User: The target is the CRISPR-associated endonuclease Cas2 from Maridesulfovibrio sp.

Target sequence: MYKAPYFISFDITKNKTRRKVWKILKEWNIASQKSASICSLSLRQAQELFGQLQNTIDEDDSLLMARLTSLEKTFARKLIHNEQ

Starting binder: MLALLVLSMSVRRVGNVFHVVMETDEDDDDKIAAGGRFFASNPERMFNEEGYRVTVTPRRVGSRVFIRVEEDD

Modelled complex:
């Protein structure tokens, strides 16, 4: 199984919906300290997670997932918290 | 609702300008443009929480979205 780093960002209006999203991320062992995270996923896992999140958010919400090829670490460190 | 899975994203710094390139297999031009604007509307979330004022210029060329982030000052 080949894994790559993925960036996940969302903007969710309703608290109920946000809690559902956080529950999904917790089940995937993804740390969610703000509305953005970086995690390691295979393509199949990324598509599965995206589907679960897409089915959960509402019409006023936004979701962006992206496979990272590079990221300036100092530039992103404060907004994206990763255990490492 | 905006839900976009981007095939790849890279961020490269040249001086005080950050070049973000997103590659997508999405064929809906309006959705791609909205994705670029969503990314650009939150530069502090993406790059720095300290309140840098930046000029963000999204530009789409085919399946790629180019986002230029330049620090204003």
């Amino acid at each position: 199984m080949y894994k790559a780093p993925y960036f996940i960002s969302f903007d969710i209006t309703k608290n109920k919906t946000r809690r559902k999203v956080w529950k999904i991320l917790k089940e995937w062992n993804i740390a969610s300290q703000k509305s953005a995270s970086i995690c390691s996923l295979s393509l199949r896992q990324a598509q599965e997670l995206f589907g679960q999140l897409q089915n959960t958010i509402d019409e006023d919400d936004s979701l962006l997932m992206a496979r990272l090829t590079s990221l300036e670490k100092t530039f992103a460190r404060k907004l994206i918290h990763n255990e490492q | 609702m905006l839900a976009l899975l981007v095939l790849s994203m890279s961020v490269r710094r040249v001086g005080n300008v950050f070049h973000v390139v997103m590659e997508t297999d999405e064929d809906d031009d309006d959705k791609i443009a909205a994705g670029g604007r969503f990314f650009a509307s939150n530069p502090e979330r993406m790059f720095n929480e300290e309140g840098y004022r930046v000029t963000v210029t999204p530009r789409r060329v085919g399946s790629r979205v180019f986002i230029r982030v330049e620090e204003d000052d």

All structures, gains, losses and neutral effects here are computed estimates, not measurements.

What does L2F do in the binder?

Reply: Predicted binding is essentially unchanged, so the parent sequence keeps L2. This position on the binder's first strand forms backbone hydrogen bonds with target D61 and L63 and rests against S62. Phenylalanine preserves all of that, and its extra packing against target L63 brings no net benefit.

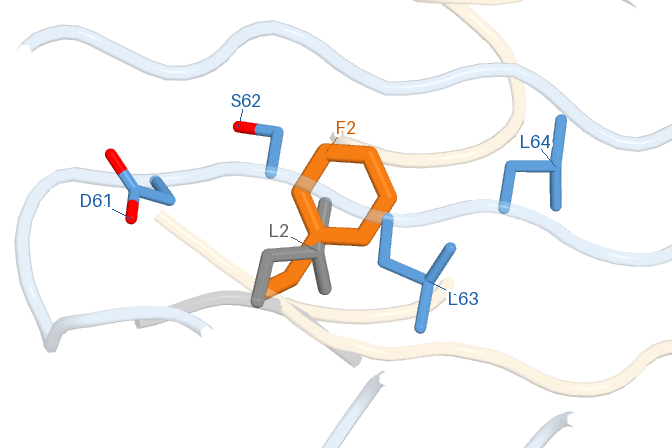
L2F beside target D61, S62, L63 and L64, with the old side chain gray, the new one orange and target residues blue. Each close-up shows one of several predicted models, with close polar atoms joined by dashes; the description keeps to bonds found in a majority of the models.

User: What about S8A, further along that strand?

Reply: It outperforms the parent sequence in silico and is carried forward. Serine and alanine both only graze target R67 and T69, so the contacts do not explain the gain.

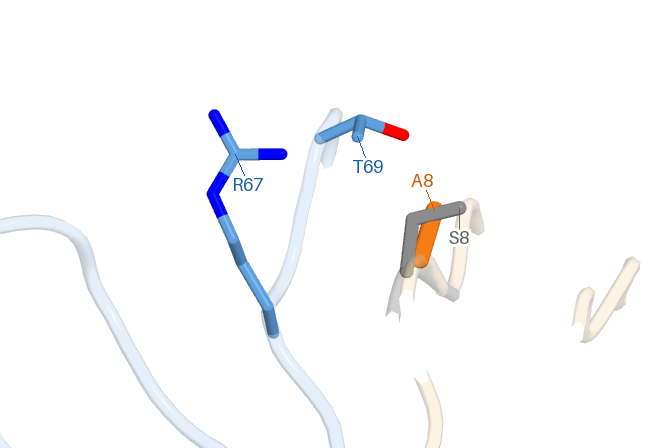
S8A near target R67 and T69.

User: How does a design with A8V and F18M fare?

Reply: Predicted binding is greatly reduced. In the parent sequence, A8 brushes target R67 and T69, while F18, on the second strand, lies against target F75. The double mutant has no reliable placement on the target, so its contacts cannot be read and neither mutation can be blamed alone.

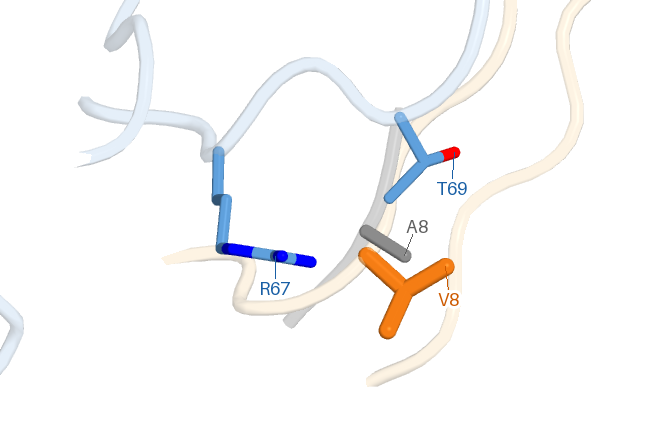
A8V with target R67 and T69.

User: And M22Q together with R45E?

Reply: The calculation strongly disfavors the pair. Beforehand, binder M22 on the second strand lightly touches target L64, and binder R45 in the helix skims target S9, F10 and S35. The mutations make a hydrophobic side chain polar and reverse a charge. Either could matter, but no dependable bound arrangement emerges to explain the loss.

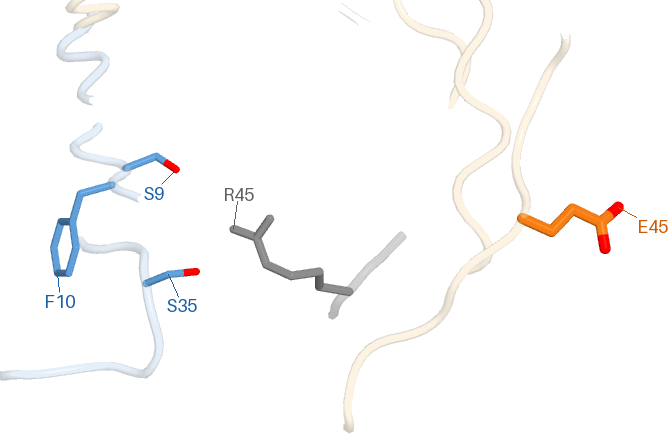
R45E laid onto the earlier design's pose, near target S9, F10 and S35.

User: What happens with P43L?

Reply: It is predicted to stabilize the complex substantially, and it joins the parent sequence. Both proline and leucine at this helix position contact target F75. Nearby, binder R45 gains a hydrogen bond to the backbone of target F10 and packs against D11, while binder R13 reaches target T74. Proline lacks the amide hydrogen used in helical hydrogen bonding, so leucine plausibly gives a better-formed helix while keeping a hydrophobic partner for target F75.

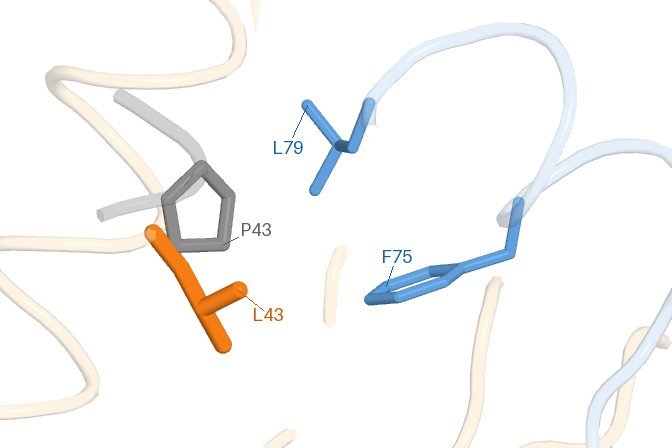
P43L beside target F75 and L79, with the old binder laid onto the new pose.

User: What is the effect of F18A?

Reply: This design underperforms badly in silico. Binder F18 sits against target T74 and F75, whereas alanine makes no lasting contact and the binder shifts on the target. The ring probably helps hold the second strand against this target helix, across a gap that a methyl group cannot span.

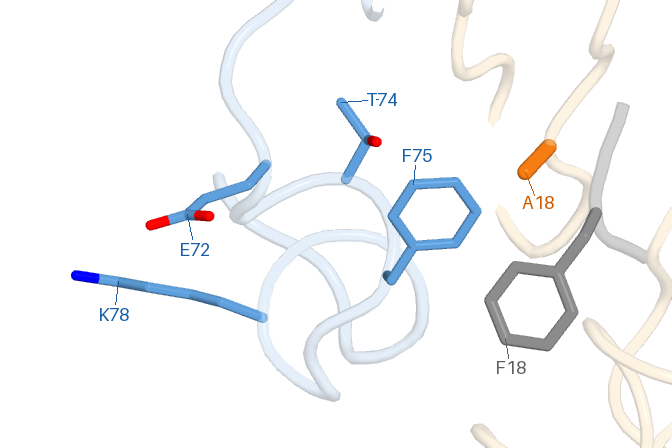
F18A with target E72, T74, F75 and K78.

User: And F18L at the same position?

Reply: It is also far inferior by the score, so F18 stays. Leucine still meets target F75 but loses T74, and the backbone hydrogen bond between binder V11 and target E72 disappears. Hydrophobicity alone seems insufficient here, and the breadth of the flat ring is the likely advantage.

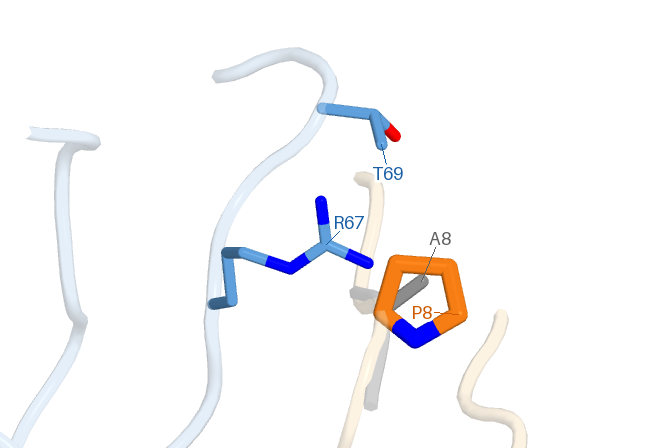
F18L with target E72, T74, F75 and K78.

User: How does A8P compare?

Reply: Predicted binding falls sharply. Proline packs against target T69, which alanine only grazes, but binder L5 loses target Q47 and binder R45 loses target D11. Proline's constrained backbone and missing amide hydrogen probably suit a strand poorly when that strand pairs with the target's backbone.

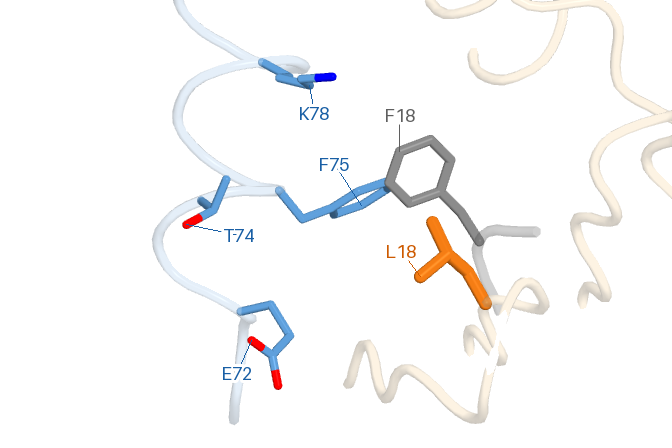
A8P next to target R67 and T69.

User: What does L5I do?

Reply: The calculation disfavors it. On the first strand, binder L5 touches target Q47, F50 and M65, and isoleucine retains only F50. The two side chains have the same size, but isoleucine branches closer to the backbone, a shape that apparently fills this site less well.

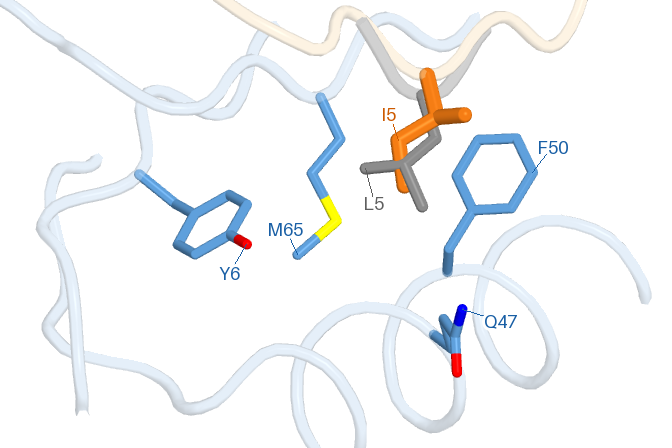
L5I among target Y6, Q47, F50 and M65.

User: What about L5F with N42F?

Reply: Predicted binding is improved, and both mutations enter the parent sequence. Binder F5 keeps target F50 and M65, gives up Q47, and adds the target's Y6, L43 and A46. In the binder helix, N42 only skims target S9, F10 and D11, whereas F42 settles against target F7, A36 and L79. Each ring finds largely hydrophobic surroundings, which could explain the gain, but their contributions cannot be separated.

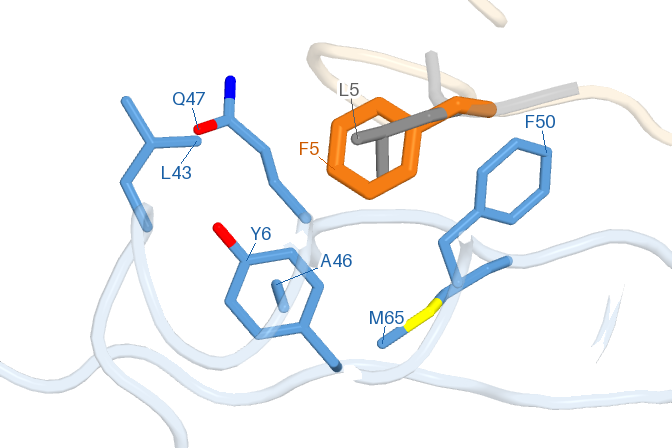
L5F among target Y6, L43, A46, Q47, F50 and M65.

User: How do F39P and F47Q perform together?

Reply: They are predicted to destabilize the complex severely. In the parent sequence, F39 contacts target F7, and F47 lies against target F75 and K78. Neither replacement keeps a steady contact. Lost aromatic packing and a proline in the binder helix are both plausible causes, and this design does not distinguish them.

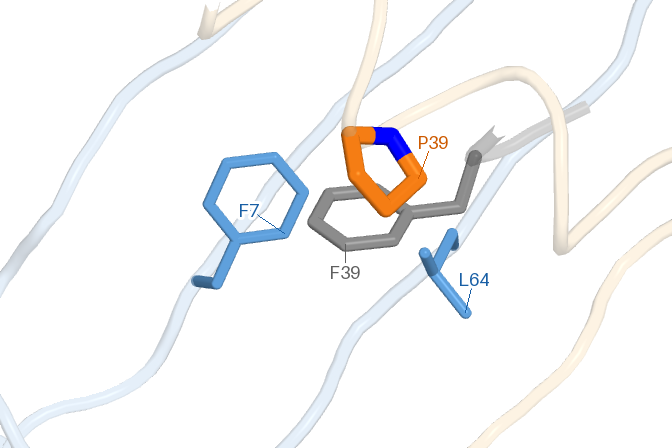
F39P near target F7 and L64.

User: What comes of A8S with K31E?

Reply: The design is about level by the score, and neither mutation is kept. Binder A8 by now packs against target T69, and serine trades that for a hydrogen bond to the same residue. Binder position 31, in the helix, has no persistent target contact with either charge. Alanine's earlier advantage may depend on context, or K31E may offset its loss.

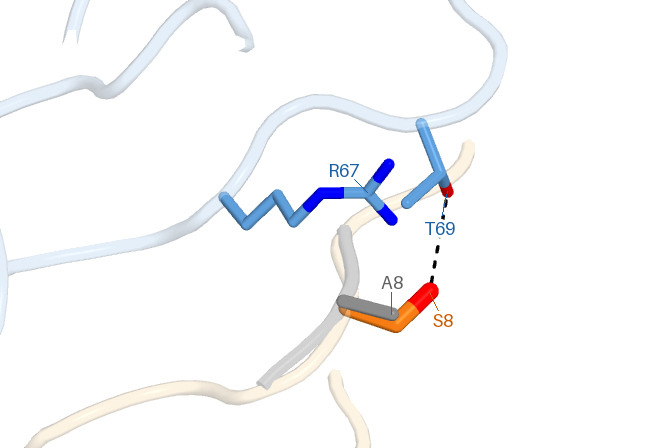
A8S beside target R67 and T69.

User: What does the calculation make of V6T?

Reply: It is strongly disfavored by the calculation. Binder V6 packs against target L64 and A66 and forms backbone hydrogen bonds with M65 and R67. Threonine keeps the packing but loses the bond to target R67. It has nearly valine's shape, so the likely problem is a hydroxyl in a nonpolar spot, which may also disturb the strand pairing.

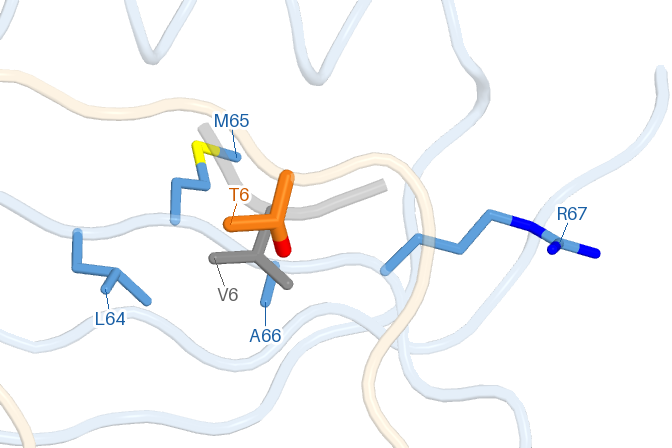
V6T with target L64, M65, A66 and R67.

User: And L7V, next door?

Reply: It underperforms the parent sequence in silico. Either side chain makes only glancing contact with target R67, so the local contacts offer no explanation. The effect may be indirect: in the binder helix, F42 loses target L79 and M46 loses target K78 and N82, although other contacts form.

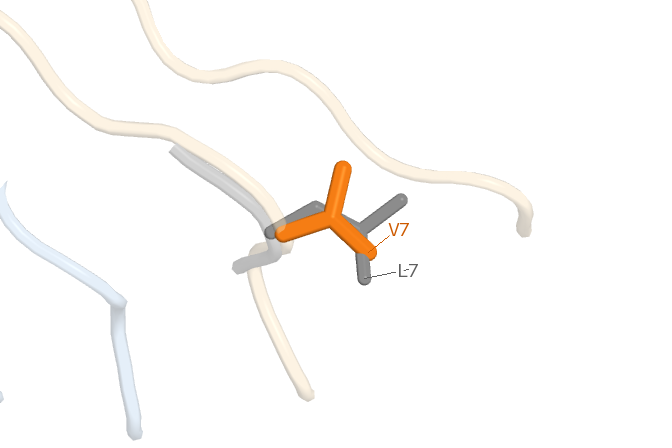
L7V, with no target residue close enough to be drawn.

User: What about L7I combined with M9N?

Reply: This design is far inferior by the score. Binder I7 stays marginal to the interface, as leucine is. Binder M9, however, packs against target A66 and L68 and makes backbone hydrogen bonds with R67 and T69, while N9 merely brushes target T69 and S70. Binder A8 takes over those backbone partners, suggesting that the strand slips out of register. Losing methionine's hydrophobic anchor is a plausible cause, though L7I may contribute.

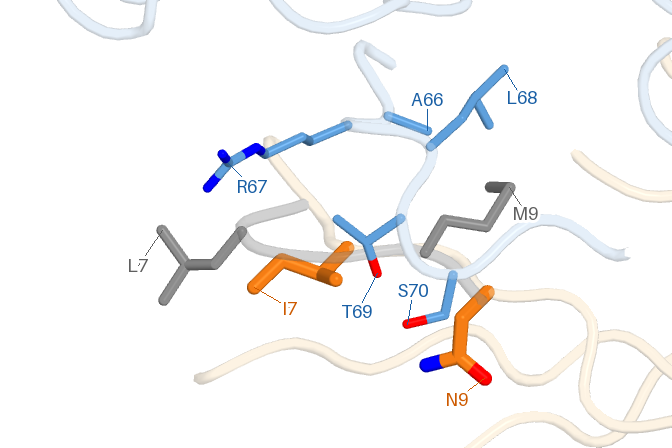
M9N and L7I along target A66, R67, L68, T69 and S70.

User: How does L2Y fare?

Reply: The calculation is roughly neutral, and L2 is retained. Tyrosine keeps the backbone bond to target L63 but gives up D61 and S62. Instead it hydrogen bonds to the backbone of target Q54 and I57 and packs against them, D58 and E59. Binder M1 moves the opposite way, onto target S62, L63 and L64, so the two largely swap partners, which may be why little changes.

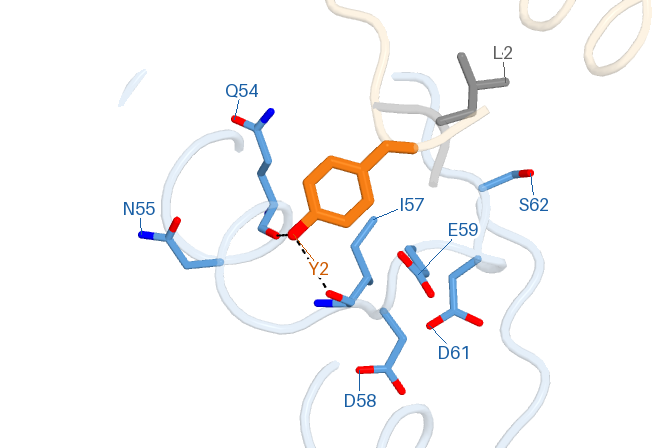
L2Y with target Q54, I57, D58, E59, D61 and S62.

User: What is the result for R13M?

Reply: Predicted binding is reduced, so R13 stays. On the first strand, this arginine lies against target E72. Methionine keeps that contact and adds a hydrogen bond through its backbone, but removes a positive charge beside the glutamate. Weaker electrostatic attraction may be responsible, although no salt bridge is modelled there. Binder F42 also loses target L79, and binder M46 loses target K78.

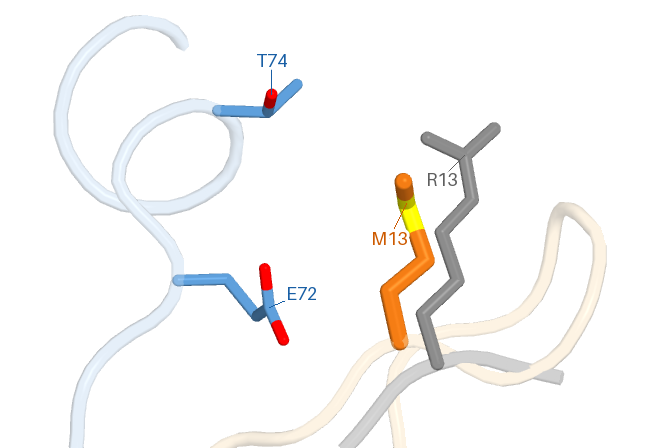
R13M near target E72 and T74.

User: Which design is best overall, and what does this target want from a binder?

Reply: The best design carries L5F, S8A, N42F and P43L. It far outperforms the start in silico, and its interface is predicted with confidence.

Final binder: MLALFVLAMSVRRVGNVFHVVMETDEDDDDKIAAGGRFFASFLERMFNEEGYRVTVTPRRVGSRVFIRVEEDD

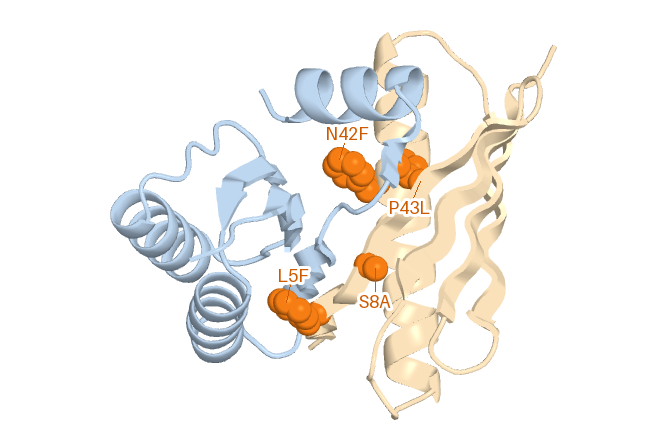
The whole final complex, with the target pale blue, the binder pale orange and the side chains that differ from the start as orange spheres.

The predictions favor a binder strand that pairs backbone to backbone with the target from E59 to E72, supported by hydrophobic side chains. Binder F5 fills the site around target F50 and M65, V6 meets target L64 and A66, and M9 meets target A66 and L68. Binder position 8 does best with a small residue, while position 2 accepts leucine, phenylalanine or tyrosine.

They also favor hydrophobic cover for target F75, from an aromatic ring at binder position 18, leucine at 43 and phenylalanine at 47. Binder F39 and F42 extend that cover to target F7, and binder E50 forms a salt bridge with target K78. The evidence for binder F5, M9, F39, F42 and F47 comes from paired mutations, so their individual value is less certain.

In the binder, the predictions argue against proline at 8 or 43, threonine at 6, smaller aliphatic residues at 18, beta-branched replacements at 5 or 7, and trading R13 for methionine. Throughout, a new contact alone does not ensure better predicted binding.